The target was the crossover junction endodeoxyribonuclease RuvC from Ferrimicrobium.

Target sequence: MTVVLGVDPGLKRVGYSVLEQTNSGIGLRCAGLIATDPTVPLGERLADIFGSVDDIIREYRPSQLVLERILFAKNVTSALLVAQAVGVIKLAGARHGLEASEIGANQVKLALSGDGHASKAQMKKMVVLLLGLHRAPEPADVSDAIAIAYAHLSGDWSRS

Starting nanobody, numbered sequentially rather than by an antibody scheme: QVQLQESGGGLVQAGGSLRLSCTTSGFTSYIAVLSWFRQAPGEEREFVGRIFTSHGYTRYADSVKGRFTISRDNAKNTFYLQMNSLKTEDTAVYYCAAFDYETDYKYWGQGTQVTVSS

A model of the two together, with the target as the first chain:
């Protein structure tokens, strides 16, 4: 029986999900969004992310933490800011004895849809189908976090 | 329709106390941060304090630390600014503000006047 916290990292929005794997399959325990206020100082935004992830870990007691790997985009400044958010998320995990795994976006897409280049719309549909949801989670950051955790559980990414 | 509305302002003697309320409605997302600002005549709007709703952290301007406290009710749609040991320098229009990530916009209340007499 495995409980995983999946995180779609960001600075303005951080998607998270807690999935549970049992003999009968993979179930969703919770999912949501950590939103920060971009008009407040960066250090306060990072503290907010850290405290929110820390609270989630205390409540749901996951045994595994997985994040989507950030990639350098054309906007290096943006990527460096998100990397700071990743750092505080990993710190929150480390405080609870969780070593963070990372998974690539193409690996998530491949695991859920069979197509490493699946569209956002296709990925939302797969999340709904695979988890048996009544509606697509909103915003997209939440469905992305569910996909990350699901891909982790359905593959052996954390063991390689 | 996103709205914030302040109440509880009024006239109070120096050394006295007031509690302001900020009632929120119409936000499409939860409110991650609720901030209080104030503006005295002829001055720029100045930060007073804020609360981070998911973990309860608060942050205050140096000028009000130890005298002002921000809190939230259990229903989560009303925030409070408890103002103690008021000084004449605290006289201002007080505003609450919150960011809505769905509209990508910071919304402000209309303000409530606080007047501290000597």
């Amino acid at each position: 029986m495995t409980v995983v916290l999946g995180v779609d990292p960001g600075l303005k929005r951080v998607g998270y999900s807690v999935l549970e794997q049992t003999n009968s399959g993979i179930g969703l325990r919770c999912a949501g969004l950590i939103a920060t206020d971009p008009t407040v100082p960066l250090g306060e935004r990072l503290a907010d992310i850290f405290g929110s992830v820390d609270d989630i870990i205390r409540e749901y007691r996951p045994s595994q933490l997985v994040l989507e790997r950030i990639l350098f985009a054309k906007n290096v400044t943006s990527a460096l800011l998100v990397a700071q958010a990743v750092g505080v998320i990993k710190l929150a995990g480390a405080r609870h004895g969780l070593e963070a795994s990372e998974i690539g976006a193409n690996q998530v897409k491949l695991a859920l849809s069979g197509d490493g280049h699946a569209s956002k719309a296709q990925m939302k549909k797969m999340v709904v189908l695979l988890l048996g949801l009544h509606r697509a989670p909103e915003p997209a950051d939440v469905s992305d976090a569910i996909a990350i955790a699901y891909a982790h559980l359905s593959g052996d990414w954390s063991r390689s | 329709q996103v709205q914030l509305q302040e109440s509880g302002g009024g006239l109070v003697q120096a050394g006295g106390s007031l509690r302001l309320s900020c009632t929120t409605s119409g936000f499409t997302s939860y409110i991650a941060v609720l901030s209080w600002f104030r503006q005295a005549p002829g001055e720029e709007r100045e930060f007073v304090g804020r609360i981070f709703t998911s973990h309860g952290y608060t942050r205050y301007a140096d000028s009000v630390k130890g005298r002002f406290t921000i809190s939230r009710d259990n229903a989560k749609n009303t925030f409070y600014l408890q103002m103690n040991s008021l000084k004449t320098e605290d006289t201002a229009v007080y505003y609450c503000a919150a960011f809505d990530y769905e509209t990508d916009y910071k919304y402000w209340g209309q303000g409530t006047q606080v007047t501290v007499s000597s």

All structures and effects on binding described here were computed, not measured.

## Mutant 1: position 33

The nanobody received histidine in place of Val33, a CDR1 residue that rested against the target's Asp37. Predicted affinity fell sharply, and the starting design remained the reference, the best design so far. The mutant could not be placed reliably on RuvC, so the cause was unclear.

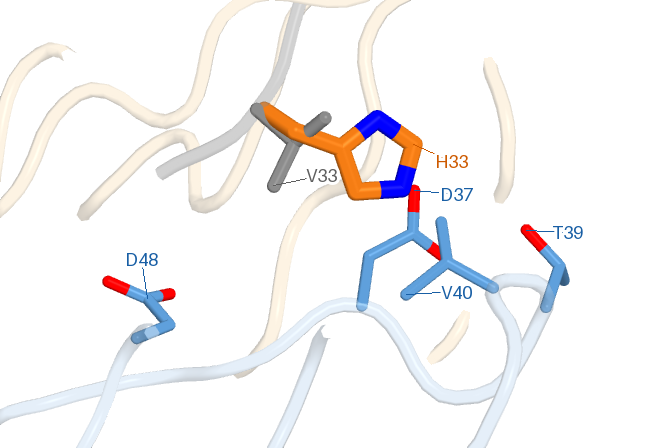
Histidine (orange) in place of Val33 (gray), overlaid on the earlier pose, with target Asp37, Thr39, Val40 and Asp48 (blue). Here and below, any dashes link polar atoms that lie close in one sampled model; the text follows the consensus of the predictions, so the two can differ.

## Mutant 2: position 57

Leucine went in place of Tyr57 in CDR2, where the tyrosine only grazed the target's Ala47. This mutant ranked far worse and was dropped. No dependable complex emerged, and so slight an original contact did not explain so large a loss.

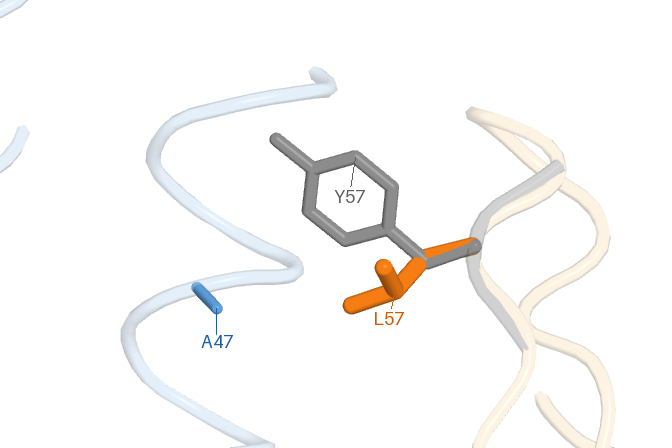
Leucine in place of Tyr57, overlaid on the earlier pose beside target Ala47.

## Mutant 3: position 33

Phenylalanine was tried in place of Val33, the neighbour of target Asp37. The substitution was predicted to be beneficial, and this mutant became the reference.

The ring only brushed target Ala35, Thr36 and Asp37, but the nanobody shifted. Its Arg50 gained a salt bridge to target Asp48, its Ser54 a hydrogen bond to the backbone of target Leu33, and its His55 a contact with target Ile34. Meanwhile, its Tyr30 lost hydrogen bonds to the target backbone at Leu33 and Ala35, and Arg50 left target Val40. The benefit probably came from reseating CDR2 more than from the ring's own contacts.

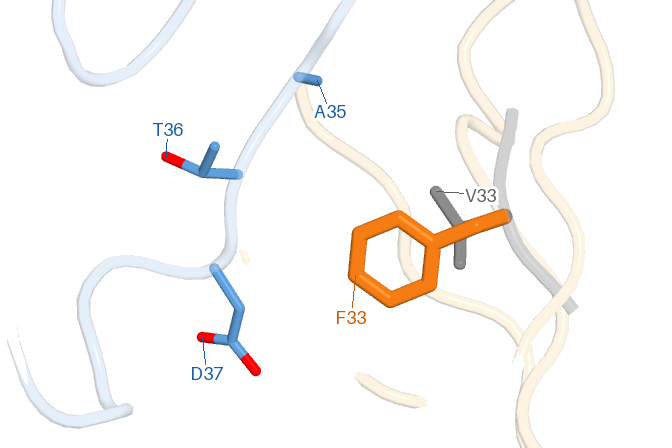
Phenylalanine in place of Val33, with the earlier binder overlaid on the new pose, near target Ala35, Thr36 and Asp37.

## Mutant 4: position 99

This mutant carried lysine in place of Phe99, whose ring in CDR3 lay across target Thr36, Asp37 and Pro38. The change was predicted to be severely damaging and was not kept. No credible binding mode was found. A flexible, charged chain probably could not replace a broad ring against this loop, even with an aspartate nearby.

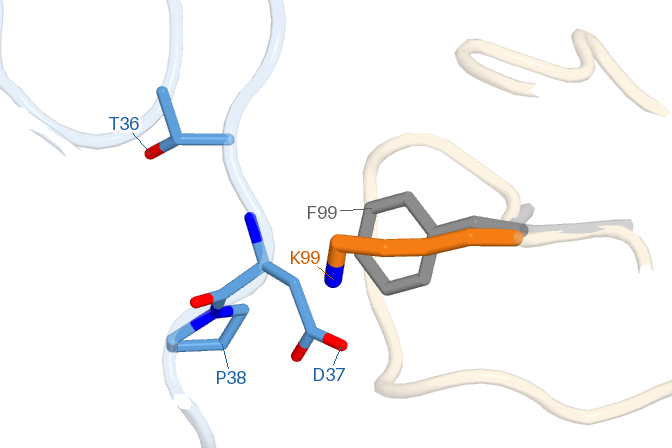
Lysine in place of Phe99, overlaid on the earlier pose, with target Thr36, Asp37 and Pro38.

## Mutant 5: positions 102 and 105

CDR3 received arginine in place of Glu102 and histidine in place of Tyr105. The glutamate had skimmed target Arg13, while the tyrosine had no lasting partner on RuvC. Predicted affinity rose, and both substitutions entered the reference. Neither new side chain held on to the target, so the contacts did not explain the gain, and neither could be credited alone.

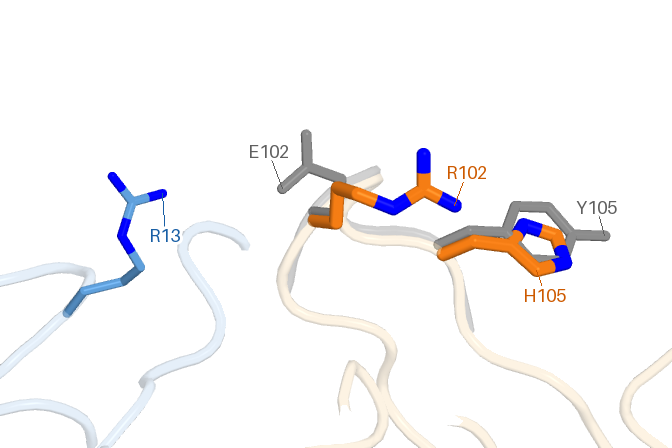
Arginine in place of Glu102 and histidine in place of Tyr105, with target Arg13.

## Mutant 6: positions 59, 99 and 101

Asparagine in place of Arg59 was combined with lysine in place of Phe99 and leucine in place of Tyr101. Arg59, in CDR2, had formed salt bridges with target Glu44 and Asp48 and touched Ala47. Phe99 had covered target Thr36 to Pro38. Tyr101, in CDR3, had nestled among target Arg13, Leu33, Ala35 and Pro139, with a backbone hydrogen bond to Lys12.

The mutant ranked far worse and was discarded. Its placement on the target was uncertain. Lys99 had already been damaging by itself, so the effects of the other substitutions could not be read.

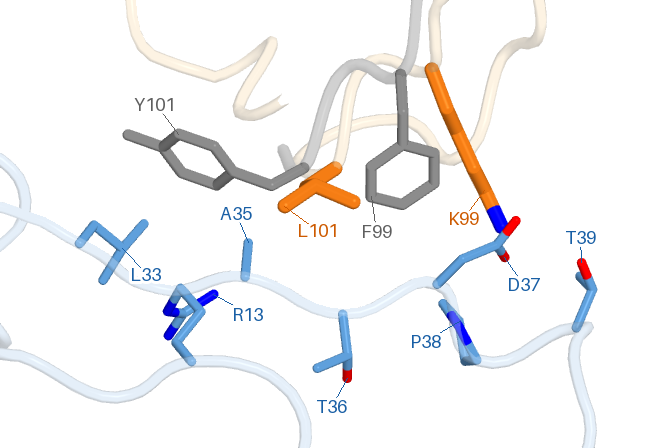
Leucine in place of Tyr101 and lysine in place of Phe99, overlaid on the earlier pose, with target Arg13, Leu33 and Ala35 to Thr39.

## Mutant 7: positions 52, 54 and 58

CDR2 took tyrosine in place of Phe52, aspartate in place of Ser54 and lysine in place of Thr58. Phe52 had leaned on target Asp48, Ser54 had hydrogen-bonded to the backbone of target Leu33, and Thr58 had made no persistent contact. The combination was expected to enhance affinity and became the reference.

Tyr52 still lay against target Asp48 but now hydrogen-bonded to it and to the backbone of target Ala35. Asp54 met target Tyr16 through both packing and a hydrogen bond. Lys58 just reached target Asp55, and the nanobody's Tyr57 settled against target Asp48. Adding polar partners while preserving the ring at 52 plausibly helped, though this mutant could not apportion the gain.

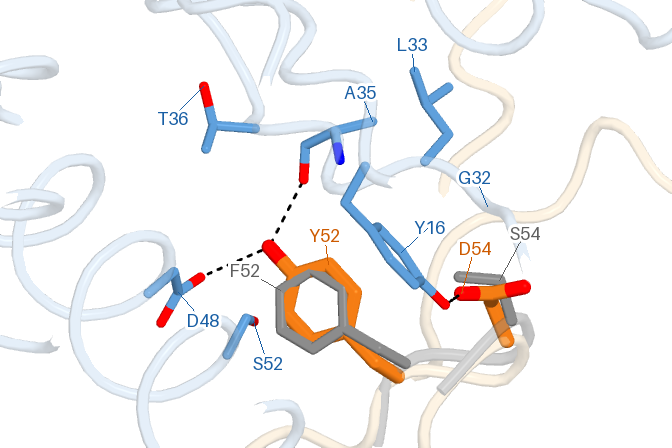
Tyrosine in place of Phe52 and aspartate in place of Ser54, with target residues including Tyr16, Leu33, Ala35 and Asp48.

## Mutant 8: position 30

Phenylalanine in place of Tyr30 removed a hydroxyl from a CDR1 residue in marginal contact with target Glu138. It was predicted to be neutral, and the reference kept its tyrosine. Phe30 made no stable contact. The hydroxyl probably mattered little because its hydrogen bonds to RuvC had already gone in the earlier shift.

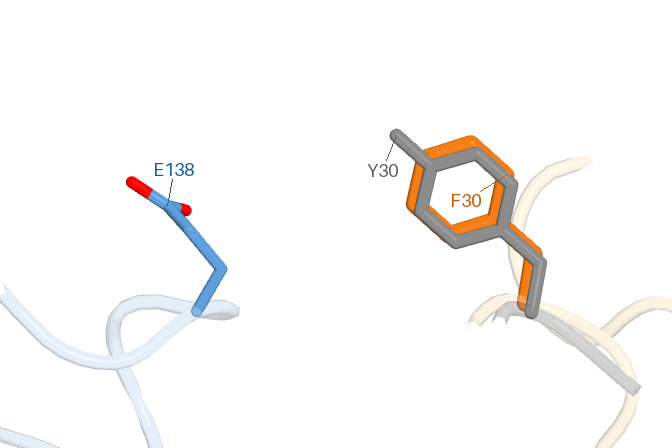
Phenylalanine in place of Tyr30, with target Glu138.

## Mutant 9: position 54

Serine returned in place of Asp54, the partner of target Tyr16. Predicted affinity fell, so the aspartate stayed. Ser54 recovered its hydrogen bond to the backbone of target Leu33 but did not engage Tyr16. This reversal isolated a contribution from Asp54, probably because its carboxylate was a good acceptor for the phenolic hydroxyl.

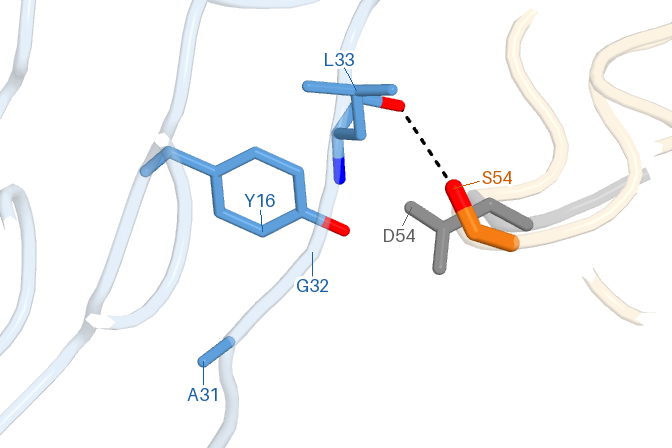
Serine in place of Asp54, with target Tyr16, Ala31, Gly32 and Leu33.

## Mutant 10: positions 33, 54 and 105

Here histidine stood in place of Phe33, serine in place of Asp54 and tyrosine in place of His105. Phe33 had lightly touched target Ala35 to Asp37, Asp54 had engaged target Tyr16, and His105 had lacked a regular partner. The set was predicted to be deleterious and was not retained.

His33 grazed target Ala35 and Asp37, Ser54 again traded target Tyr16 for the Leu33 backbone, and Tyr105 stayed unengaged. The nanobody's Arg59 gained packing against target Asp48, while its Tyr52 lost the bond to target Ala35. Losing Asp54 may have been enough to explain the decline.

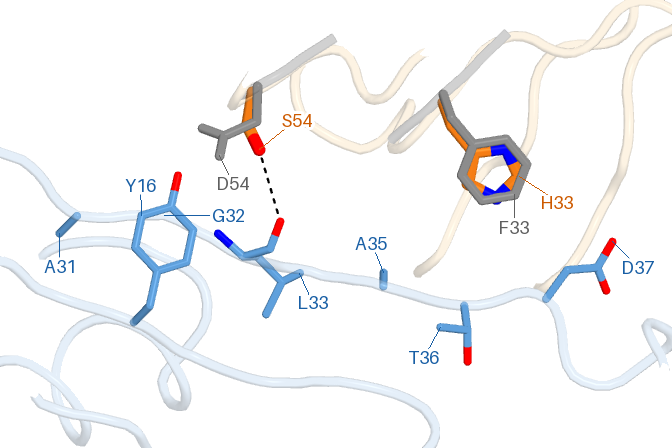
Serine in place of Asp54 and histidine in place of Phe33, with target residues including Tyr16, Leu33, Ala35 and Asp37.

## Mutant 11: position 101

Isoleucine was put in place of Tyr101, which had contacted target Arg13, Leu33, Ala35 and Pro139 and made a backbone hydrogen bond to Lys12. Predicted affinity fell steeply, leaving the reference unchanged.

Ile101 lay against target Lys12, Arg13, Leu33 and Ala35, with the backbone bond now to Arg13, but missed Pro139. The nanobody's Tyr52 gained packing with target Ala35, whereas its Phe99 and Asp104 lost packing with target Thr36 and Pro38, respectively. The shorter, branched chain apparently could not span this patch and unsettled the rest of CDR3.

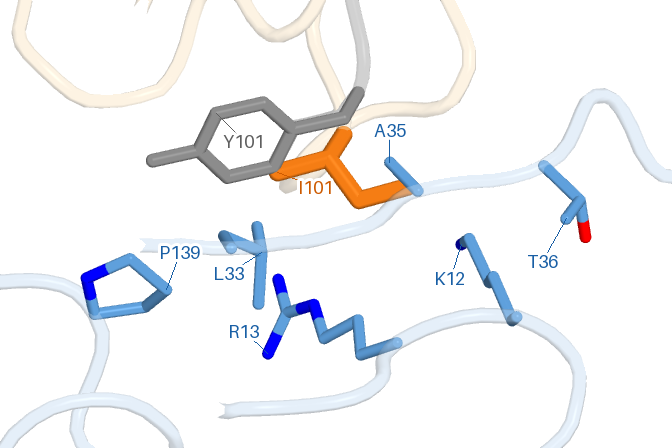
Isoleucine in place of Tyr101, with target Lys12, Arg13, Leu33, Ala35, Thr36 and Pro139.

## Mutant 12: position 50

This mutant had tyrosine in place of Arg50, a CDR2 residue salt-bridged to target Asp48. It ranked worse, and arginine was retained. Tyr50 touched Asp48 and hydrogen-bonded to it, while the nanobody's Phe99 slipped off target Pro38. A neutral hydroxyl was probably a poorer match than a positive charge for this acidic helix.

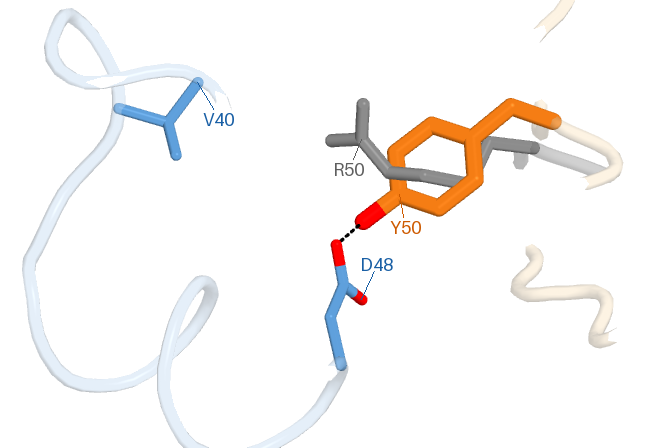
Tyrosine in place of Arg50, with target Val40 and Asp48.

## Mutant 13: positions 55, 57 and 104

The substitutions were phenylalanine in place of His55, lysine in place of Tyr57 and valine in place of Asp104. In CDR2, His55 had contacted target Ile34 and hydrogen-bonded to Ser52, and Tyr57 had lain along the target helix at Asp48, Gly51, Ser52 and Asp55. In CDR3, Asp104 had formed a salt bridge with target Lys12 and touched Pro38.

Together they were expected to reduce affinity greatly, and none was kept. No trustworthy complex was obtained. Giving up a hydrogen bond, a ring against the helix and a charge pair could each have contributed.

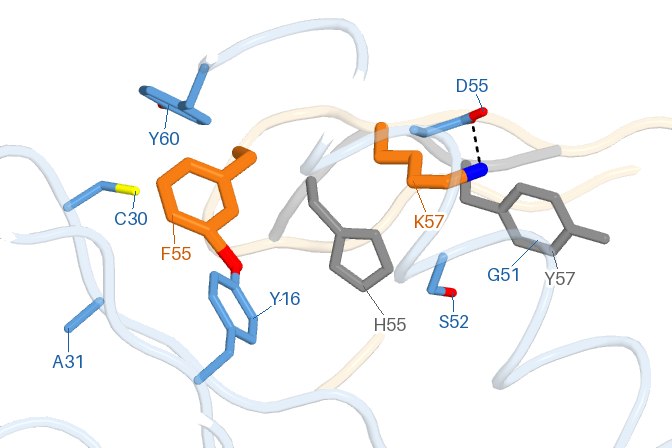
Lysine in place of Tyr57 and phenylalanine in place of His55, with target residues including Tyr16, Gly51, Ser52 and Asp55.

## Mutant 14: positions 54 and 101

Valine in place of Asp54 came with phenylalanine in place of Tyr101. The old residues had engaged target Tyr16 and the target patch around Arg13, respectively. The pair was predicted to be strongly deleterious and was set aside.

Val54 scarcely reached Tyr16. Phe101 preserved the ring contacts but lacked the backbone hydrogen bond to target Lys12. Valine's inability to hydrogen-bond to Tyr16 was one likely cost, while the worth of the hydroxyl at 101 remained unresolved.

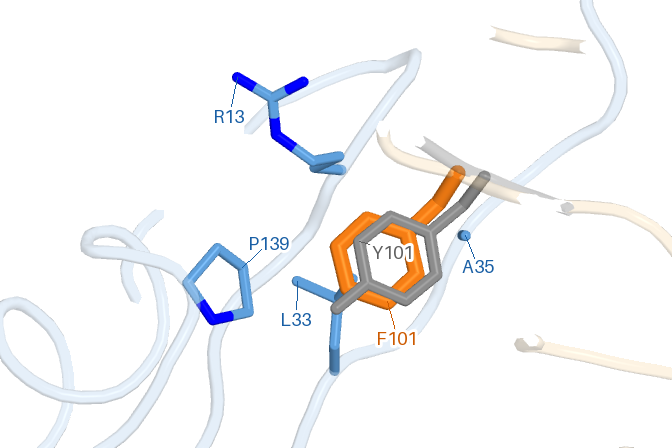
Phenylalanine in place of Tyr101, with target Arg13, Leu33, Ala35 and Pro139.

## Mutant 15: position 33

Valine returned in place of Phe33, which had brushed target Ala35, Thr36 and Asp37. This was predicted to be advantageous, and the mutant became the reference.

Val33 itself only grazed target Ala35. However, the nanobody's Arg50 gained a salt bridge to target Glu44, its Tyr52 a contact with target Thr36, and its Asp54 a hydrogen bond to the backbone of target Leu33. Tyr52 gave up its bond to target Ala35, and Tyr57 its contact with target Asp55. Since phenylalanine had earlier outranked valine, position 33 seemed to act indirectly, with a preference that depended on the surrounding loops.

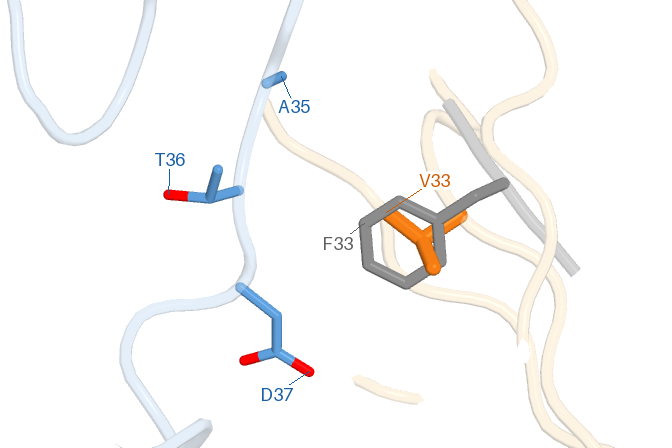
Valine in place of Phe33, with target Ala35, Thr36 and Asp37.

## Mutant 16: positions 99, 101 and 104

CDR3 received methionine in place of Phe99, tryptophan in place of Tyr101 and threonine in place of Asp104. On the target, the phenylalanine had covered Thr36 to Pro38, the tyrosine had touched Arg13, Leu33, Ala35 and Pro139, and the aspartate had paired with Lys12 and touched Pro38.

The mutant ranked far worse, and the reference stood. No convincing arrangement on RuvC emerged. Reshaping both aromatic contacts while removing a salt bridge probably disrupted the loop's fit, though no single substitution could be blamed.

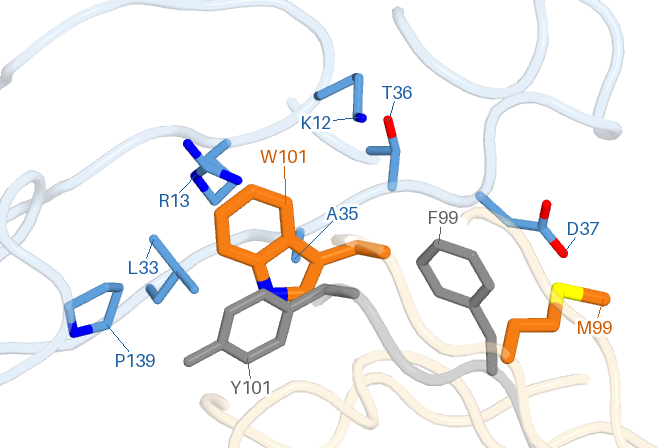
Tryptophan in place of Tyr101 and methionine in place of Phe99, overlaid on the earlier pose, with target residues including Arg13, Leu33, Asp37 and Pro139.

## The resulting design and the target's preferences

Mutant 15 was the best overall, ranking far better than the start and with a confidently modelled interface. It differed from the starting nanobody by Tyr52, Asp54, Lys58, Arg102 and His105.

Final sequence: QVQLQESGGGLVQAGGSLRLSCTTSGFTSYIAVLSWFRQAPGEEREFVGRIYTDHGYKRYADSVKGRFTISRDNAKNTFYLQMNSLKTEDTAVYYCAAFDYRTDHKYWGQGTQVTVSS

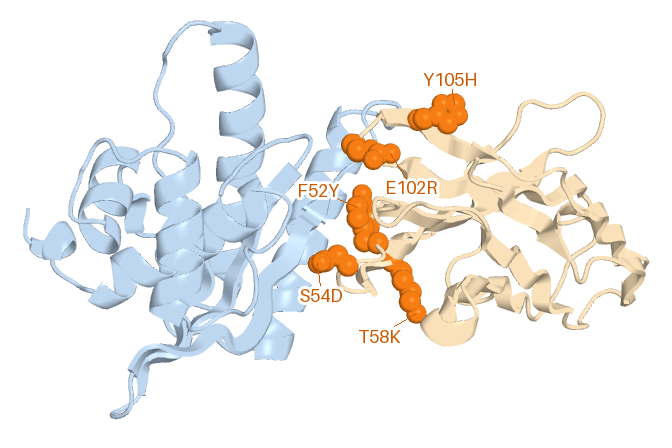
The final complex, with RuvC in pale blue, the nanobody in pale orange and the side chains that differ from the start as orange spheres.

The predictions favored an interface carried by CDR2 and CDR3. In CDR2, this meant positive charge facing the acidic helix, with Arg50 bridging target Glu44 and Asp48, and Arg59 also pairing with Asp48. Tyr52 and His55 supplied rings able to hydrogen-bond to target Asp48 and Ser52, Tyr57 lay along the helix, and Asp54 provided an acceptor for target Tyr16.

In CDR3, they favored Phe99 against target Thr36 to Pro38 and Tyr101 across target Arg13, Leu33, Ala35 and Pro139. Asp104 and Lys106 complemented target Lys12 and Asp37, although neither was tested alone.

The predictions argued against non-aromatic replacements at nanobody positions 57, 99 and 101, and against removing the charge at 50 or 54. Position 30 tolerated phenylalanine, while position 33 was worth retesting once the residues around it had changed.